Varying a minibinder against an Alphaproteobacteria transposase

The surface that this binder covered lay on a transposase from Alphaproteobacteria, in a sequence that may be a single domain of the protein. Two helical stretches and the short loop between them formed a patch of hydrophobic side chains bordered by arginines, and a proline-containing loop near the N-terminus lay alongside. The binder was a helical miniprotein of 81 residues. All structures and outcomes described here were computed, and none was measured in the laboratory.

Target sequence: MEKSRVTSPPYVADRAVLADATDLIARFGIDAAIEAASRADRSRDLGNVVHFCRWRQVERLVVLLNADEVTGTVH

Starting binder sequence: PSELEKVLDKLGYSEEEKELVLMMAEMMPLEGEDLLEFLKGAAEKGGPKGRKKTKKKSLKYVKEEIKGHREAQEALKKAAQ

In the starting model, the binder's third helix ran across the patch. Its F38 sat among target residues R44, G47, N48, V49 and F52, while binder D34 formed a salt bridge with target R60, and binder E37 did so with R44 and R56. The fourth helix reached from the target's short loop to the region around target Y11. Each variant was made from the running best and compared with it.

The first variant, G46Q/E65K, gave a predicted gain. Binder position 46, in a loop, had no lasting contact with the target as either glycine or glutamine. In the fourth helix, E65 had hydrogen-bonded to target Y11 and rested against Y11 and V50, whereas the lysine only grazed target Q57. The binder also shifted on the surface. Among other changes, its D34 picked up a salt bridge to target R56, and its E37 traded its salt bridges for a backbone hydrogen bond to target R44. Neither mutation could be credited alone, and both were carried forward.

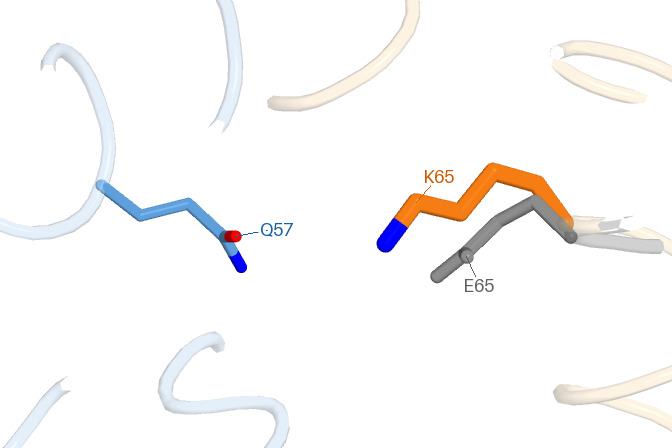
E65K near target Q57, with the old binder laid onto the new pose, the old side chain in gray, the new one in orange and target residues in blue. The close-ups each come from a single predicted structure, whose polar contacts are dashed; the discussion ignores those that don't recur across predictions.

D34T/Y61D brought a large predicted loss. Binder D34 had paired with target R56 and R60, and Y61, in the fourth helix, had covered target V49, V50 and C53. The variant could not be placed reliably on the target. Removing a charge beside the arginines and adding one beside hydrophobic residues could each have hurt.

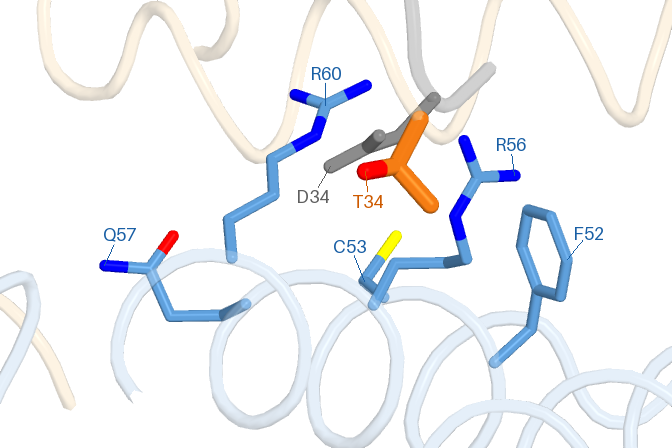
D34T with target F52, C53, R56, Q57 and R60.

With L30F, the prediction was essentially unchanged. Leucine and phenylalanine both leaned on target R60 from the start of the binder's third helix. The larger ring found no new partner, and the leucine stayed.

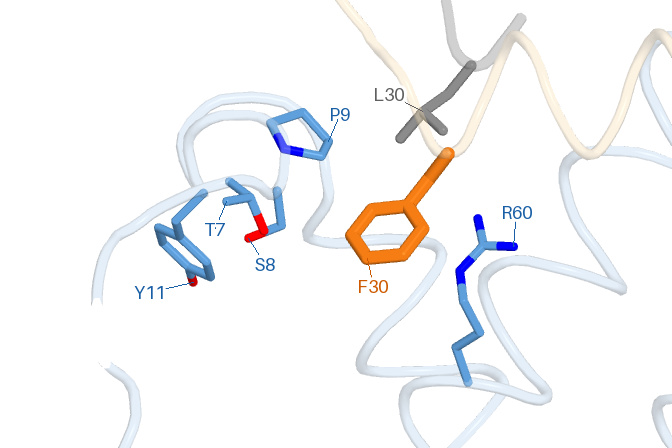
L30F with target T7, S8, P9, Y11 and R60.

D34N produced a large predicted loss. Asparagine is nearly the same size as aspartate but has no charge, so it cannot form the salt bridges that D34 made with target R56 and R60. No dependable binding arrangement emerged. Such an effect from a small substitution suggested that the negative charge mattered here.

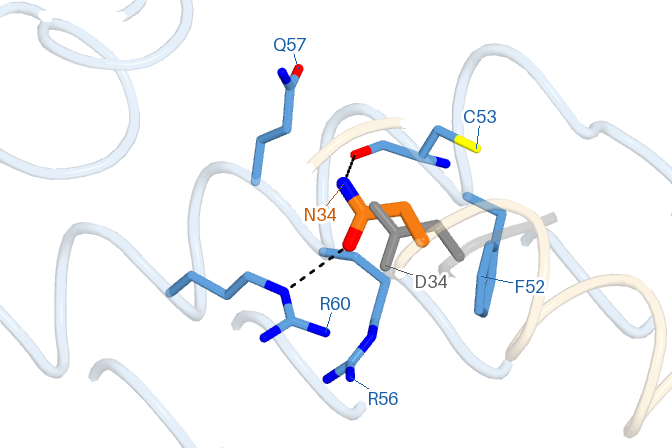
D34N with target F52, C53, R56, Q57 and R60.

For E33D/Y61A, the result was a predicted loss. Binder position 33, in the third helix, made no consistent contact before or after. At position 61, the tyrosine's contact with target V49, V50 and C53 shrank to an alanine brushing V50. Lost hydrophobic packing seemed the likelier cause, although the mutations were not tested separately.

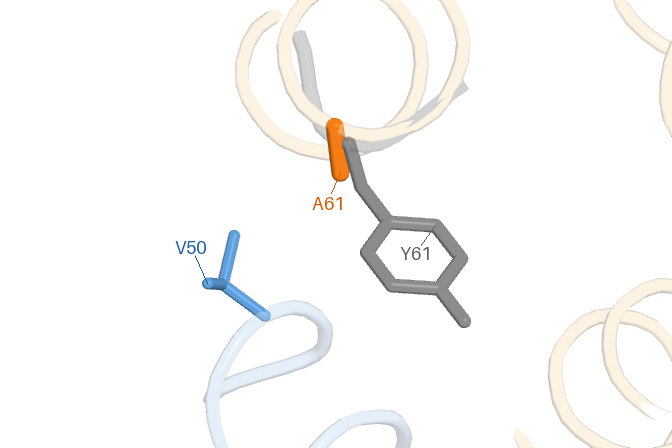
Y61A near target V50, with the old binder laid onto the new pose.

F38I/K57D led to a large predicted loss. Binder F38 had filled the site between target R44 and F52, while K57, in the fourth helix, had only skimmed target G47 and V49. The variant's placement was too uncertain to read new contacts from. The missing ring, the reversed charge or both could have been responsible.

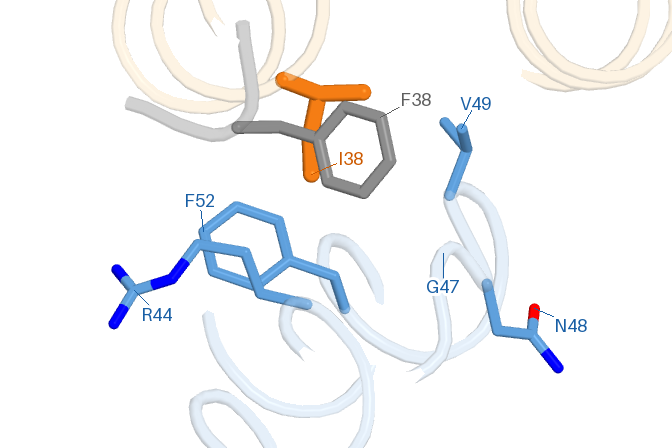
F38I with target R44, G47, N48, V49 and F52.

L30E/F38W also came out as a large predicted loss, and its position on the target was again unresolved. A glutamate at binder position 30 might be expected to suit the neighboring target R60, whereas tryptophan may have been too bulky for the site that held F38. That reading rested on chemistry alone, since neither mutation was isolated.

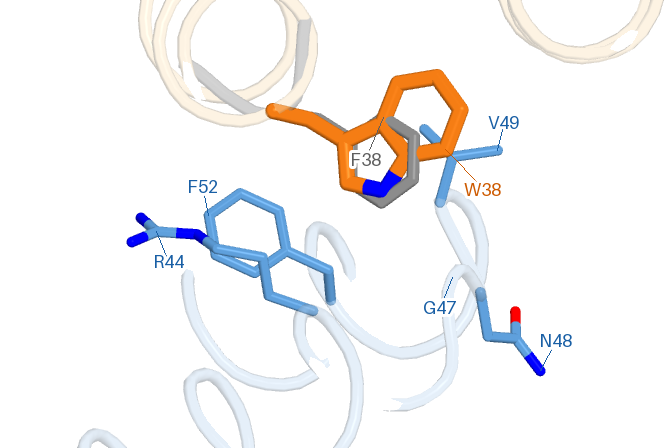
F38W with target R44, G47, N48, V49 and F52.

The pair D34I/L35F gave a predicted loss. The binder's new isoleucine lay against target F52, C53, R56 and R60 but could not keep the aspartate's salt bridges. Next to it, L35 had been in marginal contact with target V49 and C53, and the phenylalanine settled against V49. Binder E37 regained its salt bridge to target R56, but the new contacts apparently did not cover the cost of the two mutations.

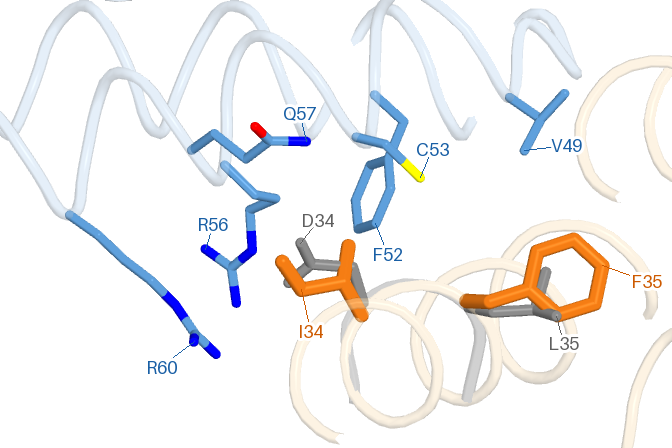
D34I and L35F with target V49, F52, C53, R56, Q57 and R60.

E31H/K57F resulted in a large predicted loss. Both binder residues had been peripheral, with E31 just reaching target Q57 and K57 just reaching G47 and V49. The variant had no trustworthy placement, and those faint earlier contacts did not explain the size of the effect.

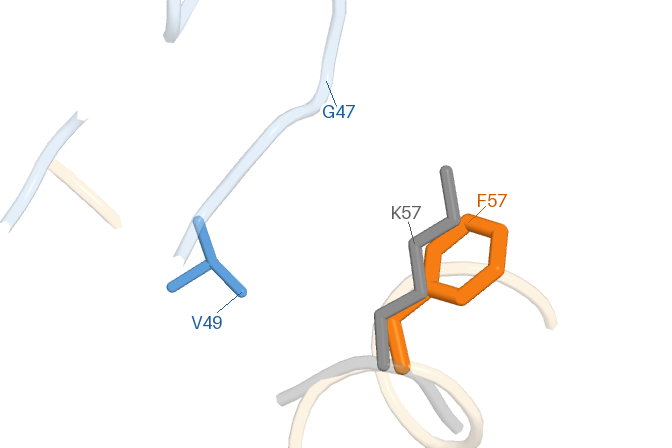
K57F near target G47 and V49, with the variant laid onto the earlier design's pose.

G41D delivered a predicted gain. The glycine, in the binder's third helix, had made no lasting contact, and the aspartate rested against target R44. Binder E37 recovered its salt bridges to R44 and R56 in place of its backbone hydrogen bond, while binder K45 lost its salt bridge to target D45. D41 formed no salt bridge itself, but extra negative charge plausibly suited this arginine-rich edge, and replacing glycine may have steadied the helix. The mutation joined the running best.

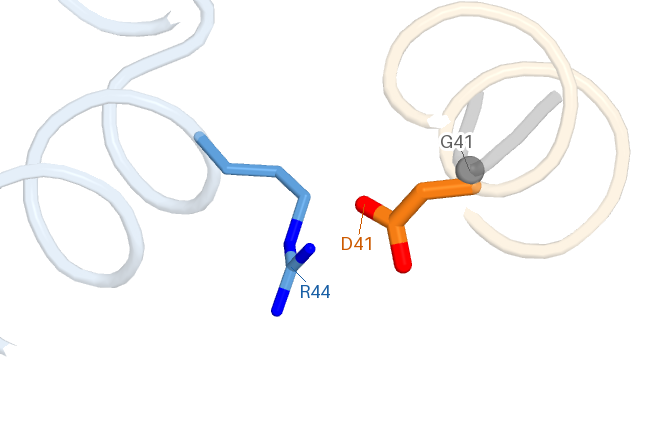
G41D with target R44.

K65Q added another predicted gain. Where the binder's lysine had only grazed target Q57, the glutamine formed a hydrogen bond with it, and binder E31 acquired a salt bridge to target R60. An amide can both donate and accept hydrogen bonds, and shedding a positive charge may also have helped near the target's arginines. Q65 was carried forward.

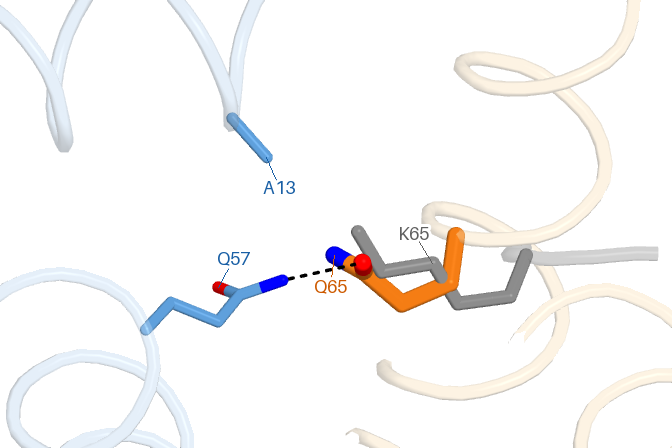
K65Q with target A13 and Q57.

With F38I/A72M came a predicted loss. Isoleucine at binder position 38 still met target R44, V49 and F52 but no longer reached the loop residues G47 and N48. In the fourth helix, A72 had sat against target P9 and Y11, and the methionine kept only Y11. Binder E31 gained a hydrogen bond to target Q57, but both mutated sites gave up packing, so either could have contributed.

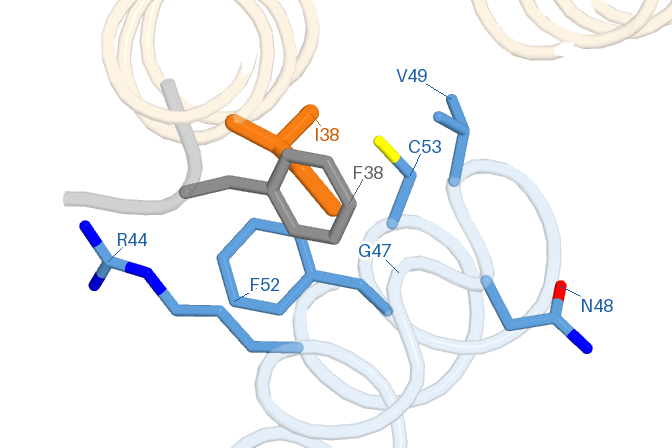
F38I with target R44, G47, N48, V49, F52 and C53.

Q46N, which shortened a binder loop side chain by one carbon, gave a predicted loss. The glutamine had lightly brushed target G47, and the asparagine had no regular partner. So small a change in contact did not readily account for the result.

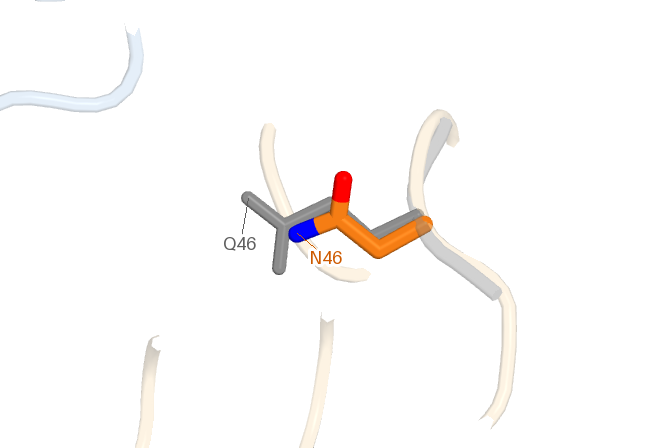
Q46N, with the old binder laid onto the new pose and no target residue close enough to draw.

K45N made no appreciable difference to the prediction. Binder K45, at the end of the third helix, had already lost its salt bridge and only skimmed target D45. The asparagine let that contact go with no evident cost or benefit, and the running best kept its lysine.

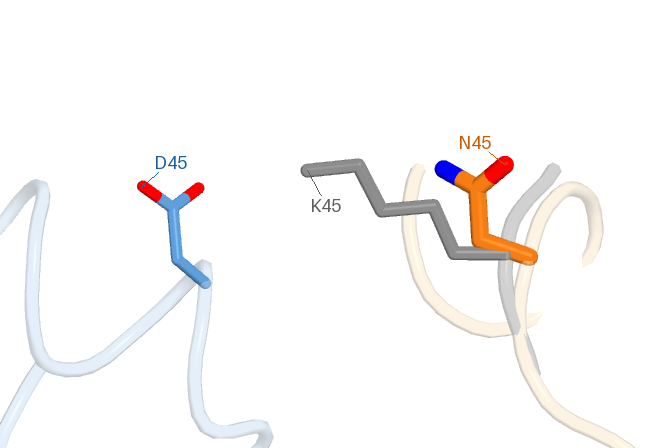
K45N with target D45.

G68I likewise came out about level. In the binder's fourth helix, the glycine had just reached target Y11, whereas the isoleucine lay against target A13. Binder A72 meanwhile lost its contact with Y11, so one hydrophobic contact may have offset another. The mutation was not kept.

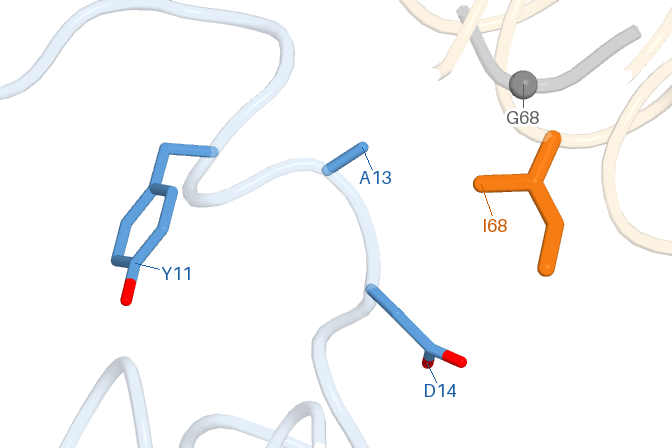
G68I with target Y11, A13 and D14.

L35Y caused a large predicted loss. The binder's leucine had made only glancing contact with target V49 and C53, and the tyrosine pressed against V49. Elsewhere, binder Y61 gained contact with target V50 and binder A72 lost target Y11. These changes did little to explain so large an effect. Perhaps a bulky ring with a polar hydroxyl fitted poorly between the binder's helices and the hydrophobic patch.

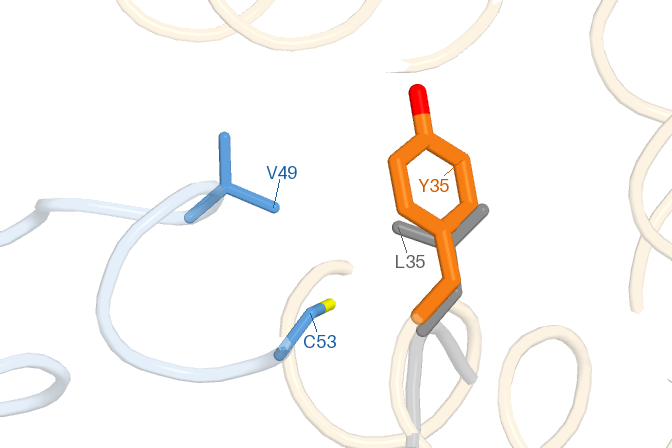
L35Y with target V49 and C53.

For L35F/E37G, the outcome was a large predicted loss. Binder F35 again met target V49, while glycine at position 37 gave up the salt bridges to target R44 and R56 and the contact with F52. Among other rearrangements, binder Q65 lost its hydrogen bond to target Q57. The missing glutamate, a helix loosened by glycine and extra bulk at position 35 were all possible causes.

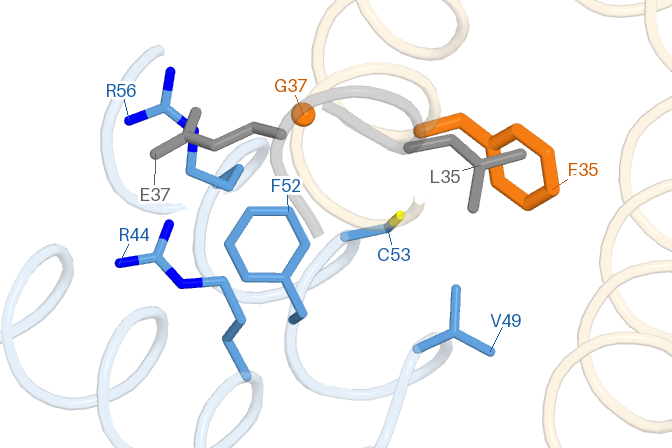
E37G and L35F with target R44, V49, F52, C53 and R56.

E37N left the prediction about where it was. The binder's asparagine lacked the glutamate's salt bridges, but it hydrogen-bonded to target R44 and stayed against F52. A neutral polar side chain therefore seemed sufficient here, in contrast to position 34. The running best retained E37.

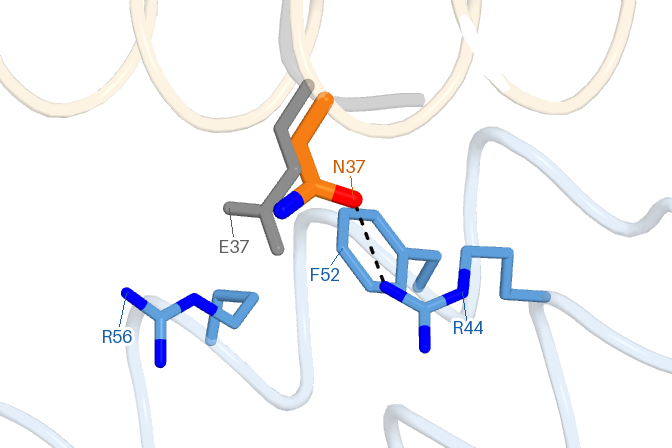
E37N with target R44, F52 and R56.

D34I on its own gave a predicted loss. The isoleucine spread across target F52, C53, R56, Q57 and R60, but the salt bridges to R56 and R60 disappeared. So did the links from binder E31, Q65 and A72 to target R60, Q57 and Y11, respectively. Hydrophobic packing may have partly replaced the charge, which would fit a milder loss than with asparagine, though the two were tested on different running bests.

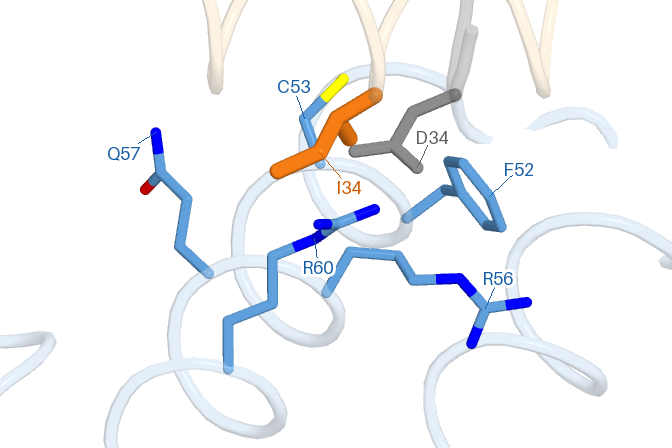
D34I with target F52, C53, R56, Q57 and R60.

The best design overall carried G41D/G46Q/E65Q, with position 65 having passed through lysine on the way. It showed a large predicted gain over the start, and its interface was modelled with confidence.

Final binder sequence: PSELEKVLDKLGYSEEEKELVLMMAEMMPLEGEDLLEFLKDAAEKQGPKGRKKTKKKSLKYVKEQIKGHREAQEALKKAAQ

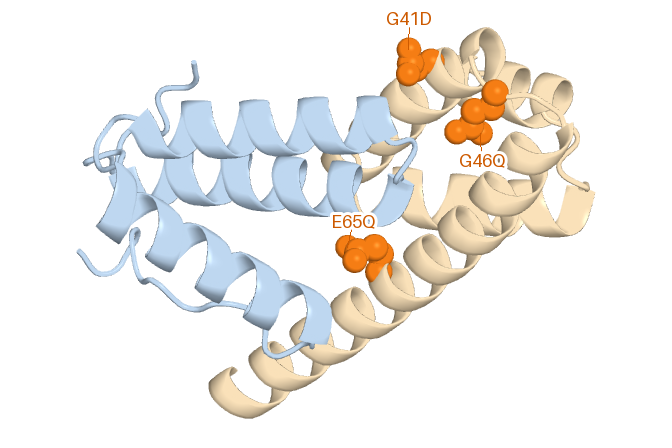
The whole final complex, with the target in pale blue, the binder in pale orange and the side chains that differ from the start as orange spheres.

Against this target, the predictions favored a binder whose third helix offered acidic side chains to target R44, R56 and R60. Aspartate at binder position 34 was the clearest preference, and aspartate at 41 improved on glycine. Binder E31 added a salt bridge, while position 37 accepted either glutamate or asparagine. Amid these charges, binder F38 covered the site from target R44 to F52, and every variant that replaced it fared worse, although each carried a second mutation.

Beyond that helix, the predictions favored glutamine at binder position 46 and, at 65, a glutamine able to hydrogen-bond to target Q57. Tyrosine at 61 over the hydrophobic patch and alanine at 72 against target P9 and Y11 also looked worth keeping, on the weaker evidence of paired mutations. Binder positions 30, 45 and 68 each tolerated a substitution. The changes to avoid were neutralizing D34, placing tyrosine at 35 and shortening Q46, along with, less certainly, phenylalanine at 35, glycine at 37 and replacing K57.